Substitutions in a nanobody directed at a DUF3037 domain-containing protein

The target, a DUF3037 domain-containing protein from the Terrabacteria group: MPYEYAVIRIVPRVERGERVNAGVVLFCRGRRFVGVALGLEPHHRDVLRILDPGIDLDRVQARLEAMRAVAAGESTAGPLAALGPAERFRWLVAPGSTVIQPSAVHAGRCLDPTATLAALYRSLASSLDVPAPRDATVP

The starting nanobody: QVQLQESGGGLVQPGGSLRLSCAASGSTVSTNDVGWYRQAPGKQREPVAISLANGVLLYAEPVKGRFTISRDNAQNKVYLQMNSLKPEDTAVYYCWLLRRDILEQSWGQGTQVTVSS

Predicted structure:
């Protein structure tokens, strides 16, 4: 099944252009599927505070929750929930504010869009393991 | 306190045309998502056409090819050109604006469009 996705990025200070990946939105037309995987995990919060010590993370979280509700078509998302799946996806991937900026849309193929969404989130947006030191012999 | 004021509604025969206008104040059209919803008697309010801040246009299936949404950023207005009107287009049409950064939605008071012979 063809699918499309974008990475959801938090841009704490637009003038600086620094971006933190915090989610993925995925659309699969053949399944009428729109889904998001979003998070402000501890590492997201730590990095964002370093980049902008004054950032309002509660407000960022509320906006991410609103995006989840639109993707799900929940009535709590108000009039946007009445859009069809393709239109909800197009709204979700369009930049409407400077703090949350989706990436370009990418394409792929999958058997299970739910599993694919989870895998993309783990790869692109989830917490990072601390890598082992690359050159432990450095004097 | 965004305020939206619609105009241009009225009575028109099937096959005719109307142009709705929405004047916005308290926020700019150019930086927001804007659009038109409609509500027919006994039905829920439904999307008609939405113009996203980035220029992407979304249309409901029943109006594709017949309706065109546009903006005038200099005058802070949104338009809906409605062609080939049908009786099923009869509804109150509402201007809508979303300030995506604060998730605030604003609605106009509505303008009646009636399509009948």
């Amino acid at each position: 099944m063809p699918y499309e996705y974008a990475v959801i990025r938090i841009v704490p200070r637009v003038e600086r252009g620094e971006r933190v990946n915090a989610g993925v939105v995925l659309f699969c037309r053949g399944r009428r599927f729109v889904g998001v995987a979003l998070g402000l995990e501890p590492h997201h919060r730590d990095v964002l505070r370093i980049l902008d010590p004054g950032i309002d993370l509660d407000r960022v979280q509320a906006r991410l929750e609103a995006m989840r509700a639109v993707a799900a078509g929940e009535s709590t998302a108000g009039p946007l929930a009445a859009l069809g799946p393709a239109e909800r996806f197009r709204w979700l991937v369009a930049p409407g504010s400077t703090v949350i900026q989706p990436s370009a849309v990418h394409a792929g193929r999958c058997l299970d869009p739910t599993a694919t969404l989870a895998a993309l989130y783990r790869s692109l947006a989830s917490s990072l393991d601390v890598p082992a030191p690359r050159d432990a012999t450095v004097p | 306190q965004v305020q939206l004021q619609e105009s241009g509604g009225g009575l028109v025969q099937p096959g005719g045309s109307l142009r709705l206008s929405c004047a916005a104040s308290g926020s700019t059209v150019s930086t927001n998502d804007v659009g038109w919803y409609r509500q027919a008697p006994g039905k829920q309010r439904e999307p008609v056409a939405i113009s996203l801040a980035n220029g992407v246009l979304l249309y409901a299936e029943p109006v594709k090819g017949r309706f065109t949404i546009s903006r005038d950023n200099a005058q802070n207005k949104v338009y809906l050109q409605m062609n080939s009107l049908k009786p099923e287009d009869t509804a109150v049409y509402y201007c809508w604006l979303l300030r995506r950064d604060i998730l605030e939605q604003s609605w106009g008071q509505g303008t009646q469009v009636t399509v009948s012979s």

The site is largely helical, with target residues R63 and A66 on one stretch and P79, L80, A82, L83, E87, R90 and W91 on another, followed by a loop from A94 to T98. Numbering runs sequentially along each chain and follows no antibody scheme.

In the starting design, binder D33 hydrogen-bonds to target W91, and binder L52, L98 and R100 lie against the same tryptophan. Binder Y37, Q105 and W107 gather around target P79. Each variant is compared with the parent, meaning the best design so far. All structures and binding effects here are computed estimates that have yet to be confirmed by experiment.

1. The first substitution is D33S, in CDR1, and the result is predicted to be a far looser binder than the parent. The aspartate hydrogen-bonds to target W91, whose indole NH is a natural partner for a carboxylate. Serine is shorter and uncharged, so it may be unable to keep that bond. The variant yields no reliable pose in which to check this, and D33 stays.

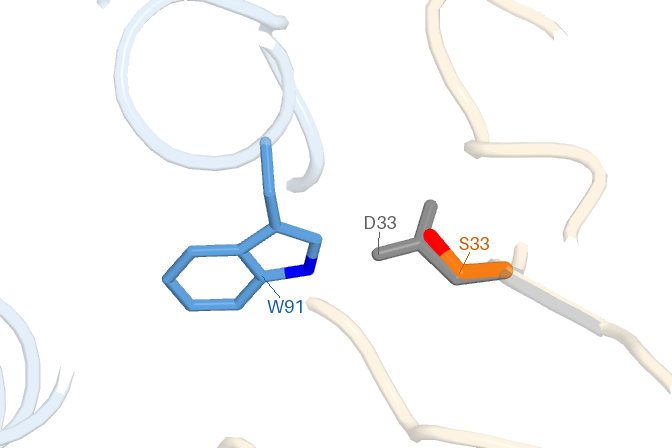
D33S is shown near target W91 with the variant laid onto the parent's pose, the old side chain in gray, the new one in orange and the target in blue. Dashes in these pictures mark polar contacts in a single prediction; the text follows the consensus of the predictions, so the two can differ.

2. Our model suggests that L52G, in CDR2, hinders recognition of the target. The parent's leucine rests against target W91, whereas the glycine variant cannot be placed with confidence. Removing the side chain presumably takes nonpolar cover away from the indole ring, and glycine may also make the loop more flexible. L52 is kept.

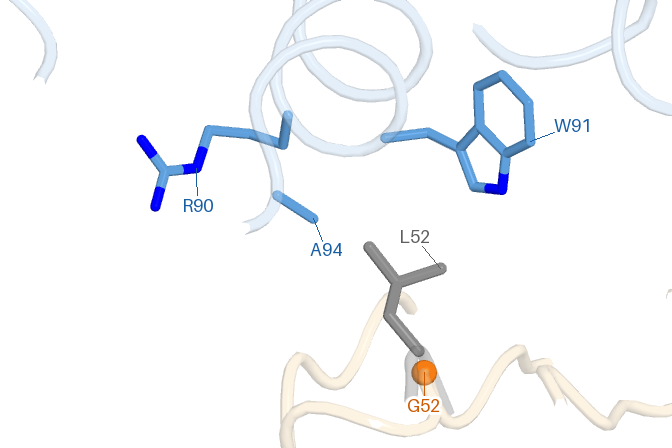
L52G is shown with target R90, W91 and A94.

3. In simulations of the complex, the CDR1 variant T31K binds about as favorably as the parent. Neither threonine nor lysine makes a lasting contact with the target, which probably explains why the added length and charge matter so little. A salt bridge appears elsewhere, between binder D101 and target R63, without a net benefit. The parent is unchanged.

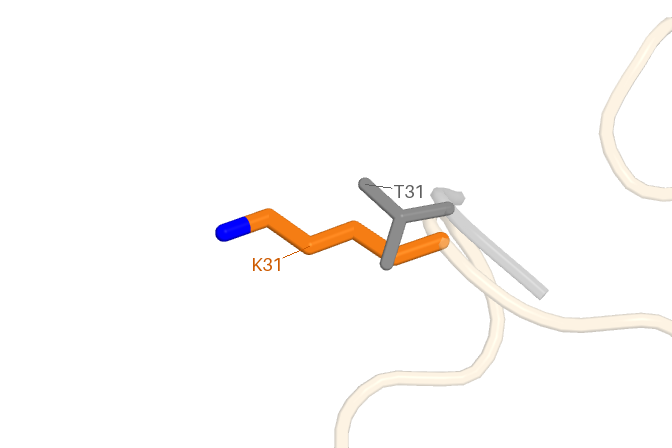
T31K is shown with no target residue near enough to be drawn.

4. With L103M, in CDR3, the nanobody is predicted to be a tighter binder than the parent. Leucine touches target R63 and A66, while methionine touches A66 and W91. Its longer, unbranched side chain seems able to reach the tryptophan, and a polarizable sulfur generally sits well beside an aromatic ring. L103M is carried forward in the new parent.

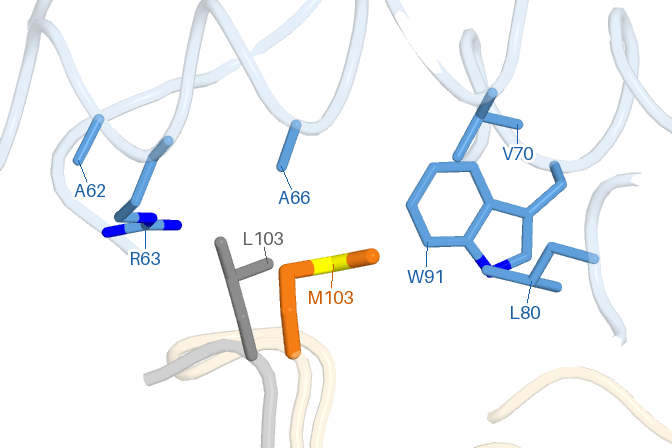
L103M is shown among target A62, R63, A66, V70, L80 and W91.

5. Modelling suggests that L58R/D101P greatly hinders recognition of the target. In the parent, L58 of CDR2 lies against target E87 and R90, and the backbone of D101 in CDR3 hydrogen-bonds to target R63. No dependable pose emerges for the variant. Arginine might be repelled by target R90, and proline might bend CDR3 away from its backbone bond, but the two effects cannot be separated. Neither substitution is kept.

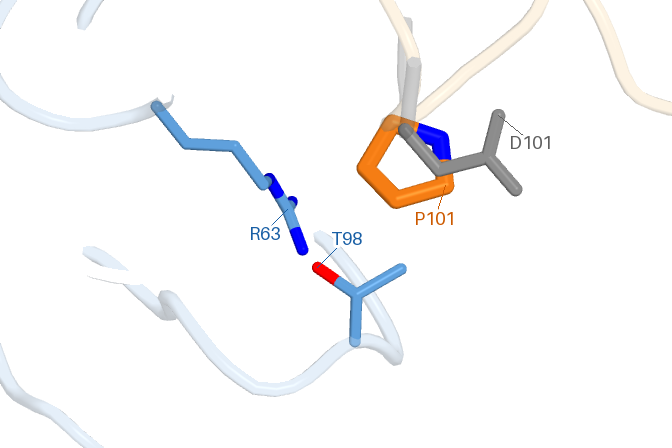
D101P is shown near target R63 and T98, with the variant laid onto the parent's pose.

6. In the simulated complex, the CDR3 variant D101E/Q105W binds far more favorably than the parent. E101 keeps the backbone bond to target R63. One methylene longer than aspartate, it also hydrogen-bonds to the side chains and backbone of target S97 and T98, and rests on T98. Where Q105 touched target P79, the broad ring of W105 covers both P79 and L80.

The pose shifts as well. Binder V56 meets target E87, and binder L58 meets A82 and L83. Binder Y37 loses its bond to the P79 backbone, while binder P47 and N54 leave L83 and P95, respectively. Both substitutions look chemically apt, one facing a polar loop and the other a nonpolar patch, but this variant cannot divide the credit. Both enter the parent.

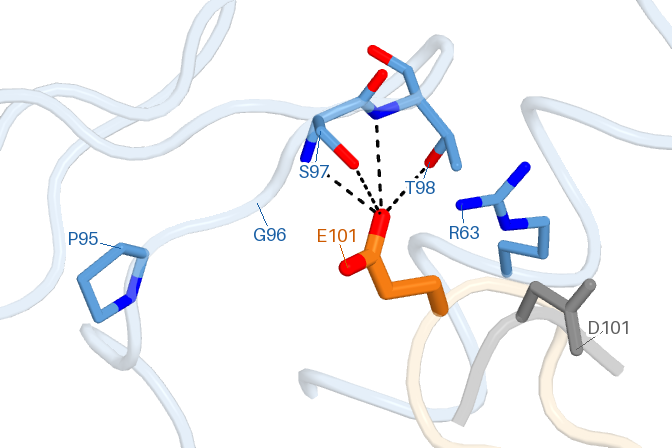
D101E is shown with target R63 and the loop from P95 to T98.

7. The pair under evaluation is L98M/M103K, both in CDR3, and it gives a far looser predicted binder than the parent. L98 touches target L80 and W91, but M98 retains only L80. M103, which in this parent touches target R63, A66 and W91, gives way to a lysine that retains only A66. The pose moves, restoring the bond from binder Y37 to target P79 but separating binder L58 from A82 and L83. Lost packing on W91 is a plausible cause, as is a positive charge near R63, though neither substitution is tested alone. The parent stands.

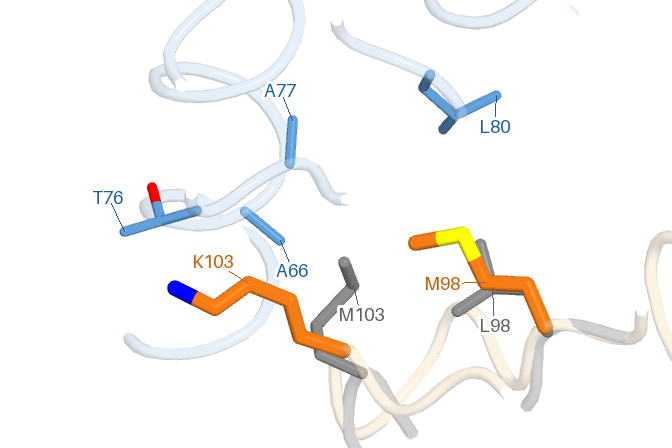
L98M/M103K is shown with target A66, T76, A77 and L80, the parent laid onto the new pose.

8. Our model suggests that R100I, in CDR3, severely impairs recognition of the target. The arginine lies along target W91 and A94 and hydrogen-bonds to the backbone of A94 and P95. Isoleucine only grazes R63 and W91, and the pose shifts, with binder Y37 coming off target P79. The position appears to need both a long stalk for packing and a polar tip for backbone carbonyls, and isoleucine offers neither. R100 remains.

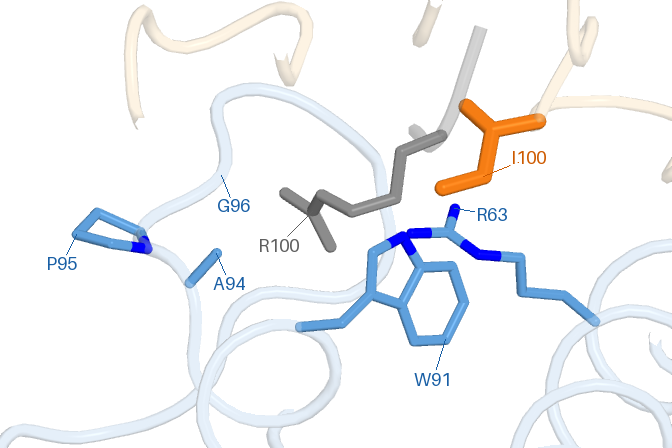
R100I is shown with target R63, W91, A94, P95 and G96.

9. In simulations, the M103L variant, which restores the starting residue, binds far less favorably than the parent. Leucine still touches target R63 and A66 but lacks the methionine's contact with W91. Other contacts rearrange too, including a loss of packing between binder Y37 and target P79. Together with variant 4, this favors methionine in two different backgrounds, and its reach to W91 is the likely reason in both. M103 is retained.

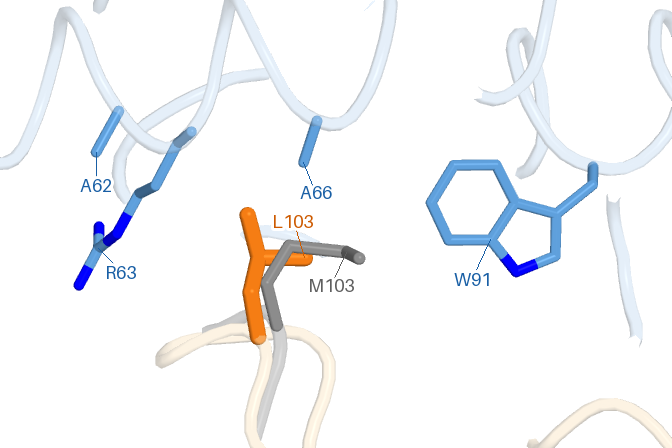
M103L is shown with target A62, R63, A66 and W91.

10. Next comes R100W/E101D, at adjacent CDR3 positions, and the product is expected to be a far looser binder than the parent. R100 and E101 together hydrogen-bond along the target loop from A94 to T98, whereas the variant has no trustworthy pose. Tryptophan cannot reproduce the bonding of a guanidinium group, and aspartate keeps the charge of glutamate with less reach. Either change could release the loop, and both are discarded.

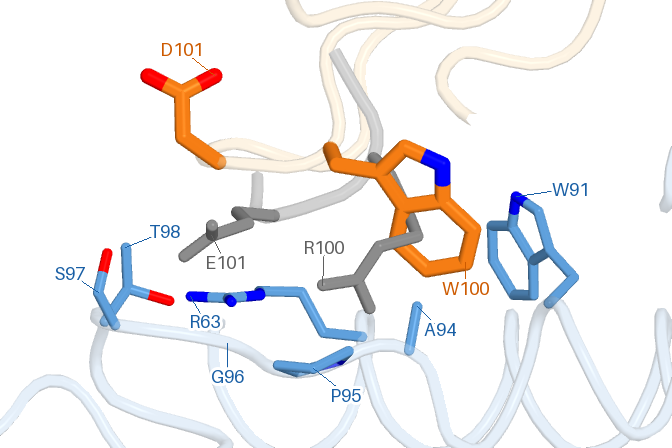
R100W/E101D is laid onto the parent's pose beside target R63, W91 and A94 through T98.

11. The model indicates that L52A strongly hinders recognition of the target. In this parent the CDR2 leucine contacts target L83 and W91, while alanine holds no steady contact. Binder L58, L98 and R100 also lose their packing on target A82, L80 and A94, respectively. Since both alanine and glycine fall short, missing nonpolar bulk is a better explanation than the flexibility of glycine alone. L52 stays.

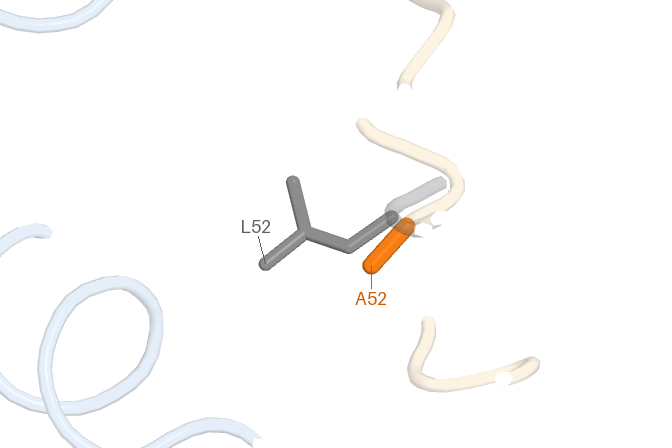
L52A is shown with the parent laid onto the new pose and no target residue close enough to be drawn.

12. When the complex is simulated, the N54A/E101Y variant binds far less favorably than the parent. Position 54, in CDR2, is marginal either way: asparagine brushes target R90 and W91, and alanine brushes P95. Y101 still rests on target T98 but makes none of the glutamate's hydrogen bonds to R63, S97 and T98. The pose shifts, moving binder L58 from target A82 and L83 to E87 and R90. The lost bonds are the likelier cause, although N54A may contribute. Neither change is adopted.

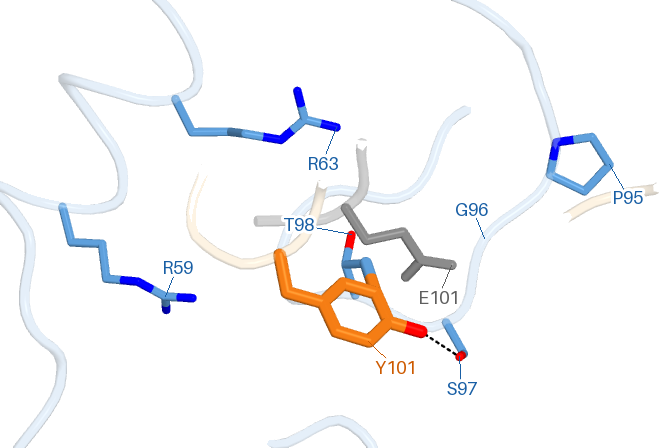
E101Y is shown with target R59, R63 and P95 through T98.

13. The substitution examined here is D33G, in CDR1, and it yields a far looser binder than the parent in the prediction. Glycine loses the hydrogen bond to target W91 and forms no stable contact in its place. Binder R100 gains bonds to the backbone of target W91 and L92, while binder E101 loses its backbone bond to R63. Read alongside D33S, this suggests that the carboxylate's bond to W91 is hard to replace. D33 is kept.

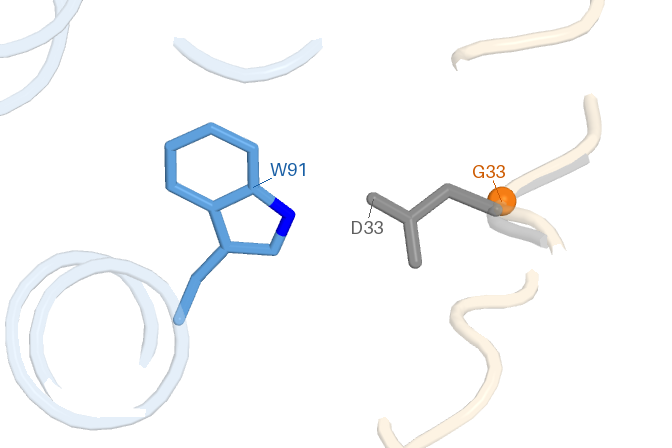
D33G is shown beside target W91.

14. Our model suggests that E101L, in CDR3, greatly weakens recognition of the target. Leucine preserves the backbone bond to target R63, which does not require a polar side chain, but loses every contact with S97 and T98. Because this substitution comes alone, it shows that the glutamate side chain matters in this parent, probably by accepting hydrogen bonds from the loop's hydroxyls and amides. E101 remains.

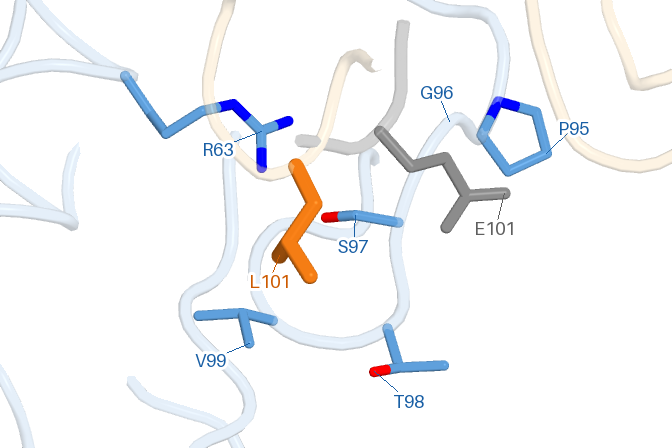
E101L is shown with target R63 and P95 through V99.

15. In simulations of the complex, the CDR3 variant I102V binds about as favorably as the parent. Both side chains only skim target R63, so trimming a carbon apparently costs little. A residue can sit between two sensitive positions and still contribute little contact of its own. The parent keeps I102.

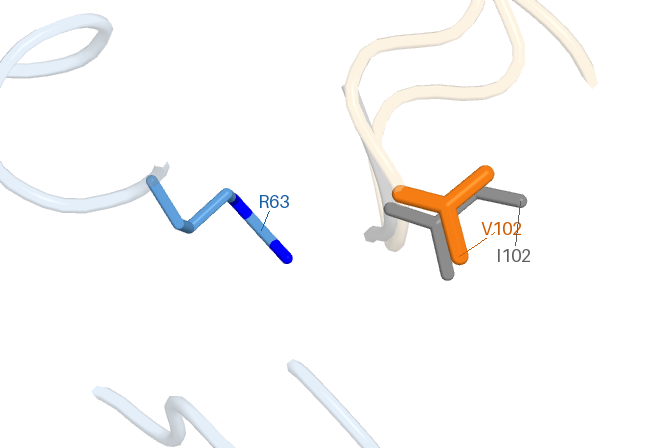
I102V is shown beside target R63.

16. With L58M, in CDR2, the nanobody is predicted to be a tighter binder than the parent. Leucine lies against target A82 and L83, whereas methionine, in a shifted pose, lies against E87 and R90. Binder Y37 regains its bond to the target P79 backbone, and binder P47 and W96 regain L83 and L80, respectively. In exchange, binder V56 leaves E87, and binder R100 gives up its packing on A94 and its bond to P95.

A flexible methionine may fit well along the aliphatic parts of target E87 and R90. Leucine touched those same residues in the starting design, however, so the contacts at this position do not fully explain the gain. L58M is carried forward.

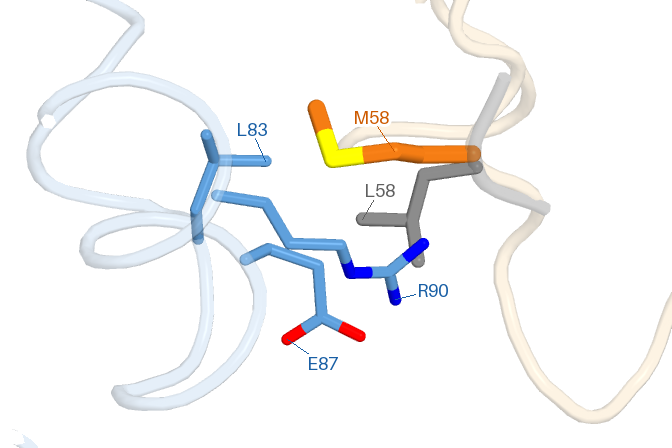
L58M is shown with target L83, E87 and R90, the parent laid onto the new pose.

The best design overall is L58M/D101E/L103M/Q105W. It has a confidently modelled interface and is predicted to bind far better than the starting nanobody.

Its sequence: QVQLQESGGGLVQPGGSLRLSCAASGSTVSTNDVGWYRQAPGKQREPVAISLANGVLMYAEPVKGRFTISRDNAQNKVYLQMNSLKPEDTAVYYCWLLRREIMEWSWGQGTQVTVSS

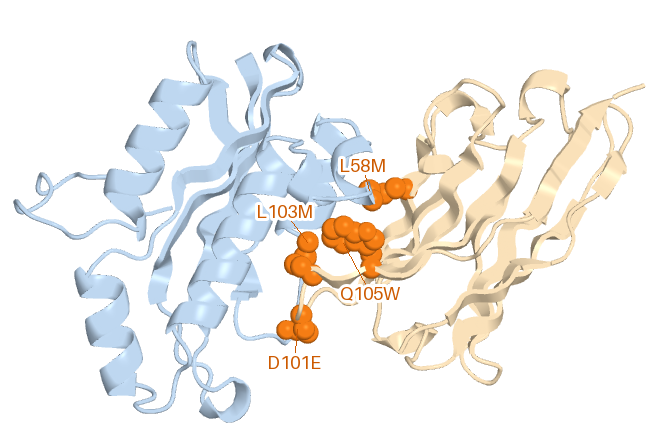
The whole final complex is shown with the target in pale blue, the binder in pale orange and the side chains of L58M/D101E/L103M/Q105W as orange spheres.

The predictions favor a binder that surrounds target W91. That means an aspartate at binder position 33 to hydrogen-bond to it, a leucine's bulk at 52, and a methionine at 103 long enough to span target A66 and W91. Binder L98 also lies on the ring, though it was changed only in a pair. At 100 they favor arginine, which both packs against W91 and bonds to nearby target backbone. At 101 they favor glutamate, which bonds to target S97 and T98 in one pose and, in the final design, forms a salt bridge with R63 while resting on T98.

Beyond this center, the favored design covers target A77 through L80 with the aromatic residues Y37, W96, W105 and W107, although the separate value of W105 is untested. It also sets a flexible methionine at 58 against target E87 and R90. Binder positions 31 and 102 tolerate the substitutions tried without benefit. The predictions argue against shrinking binder residues 33 or 52, returning 103 to leucine, or replacing the long, charged side chains at 100 and 101 with nonpolar ones.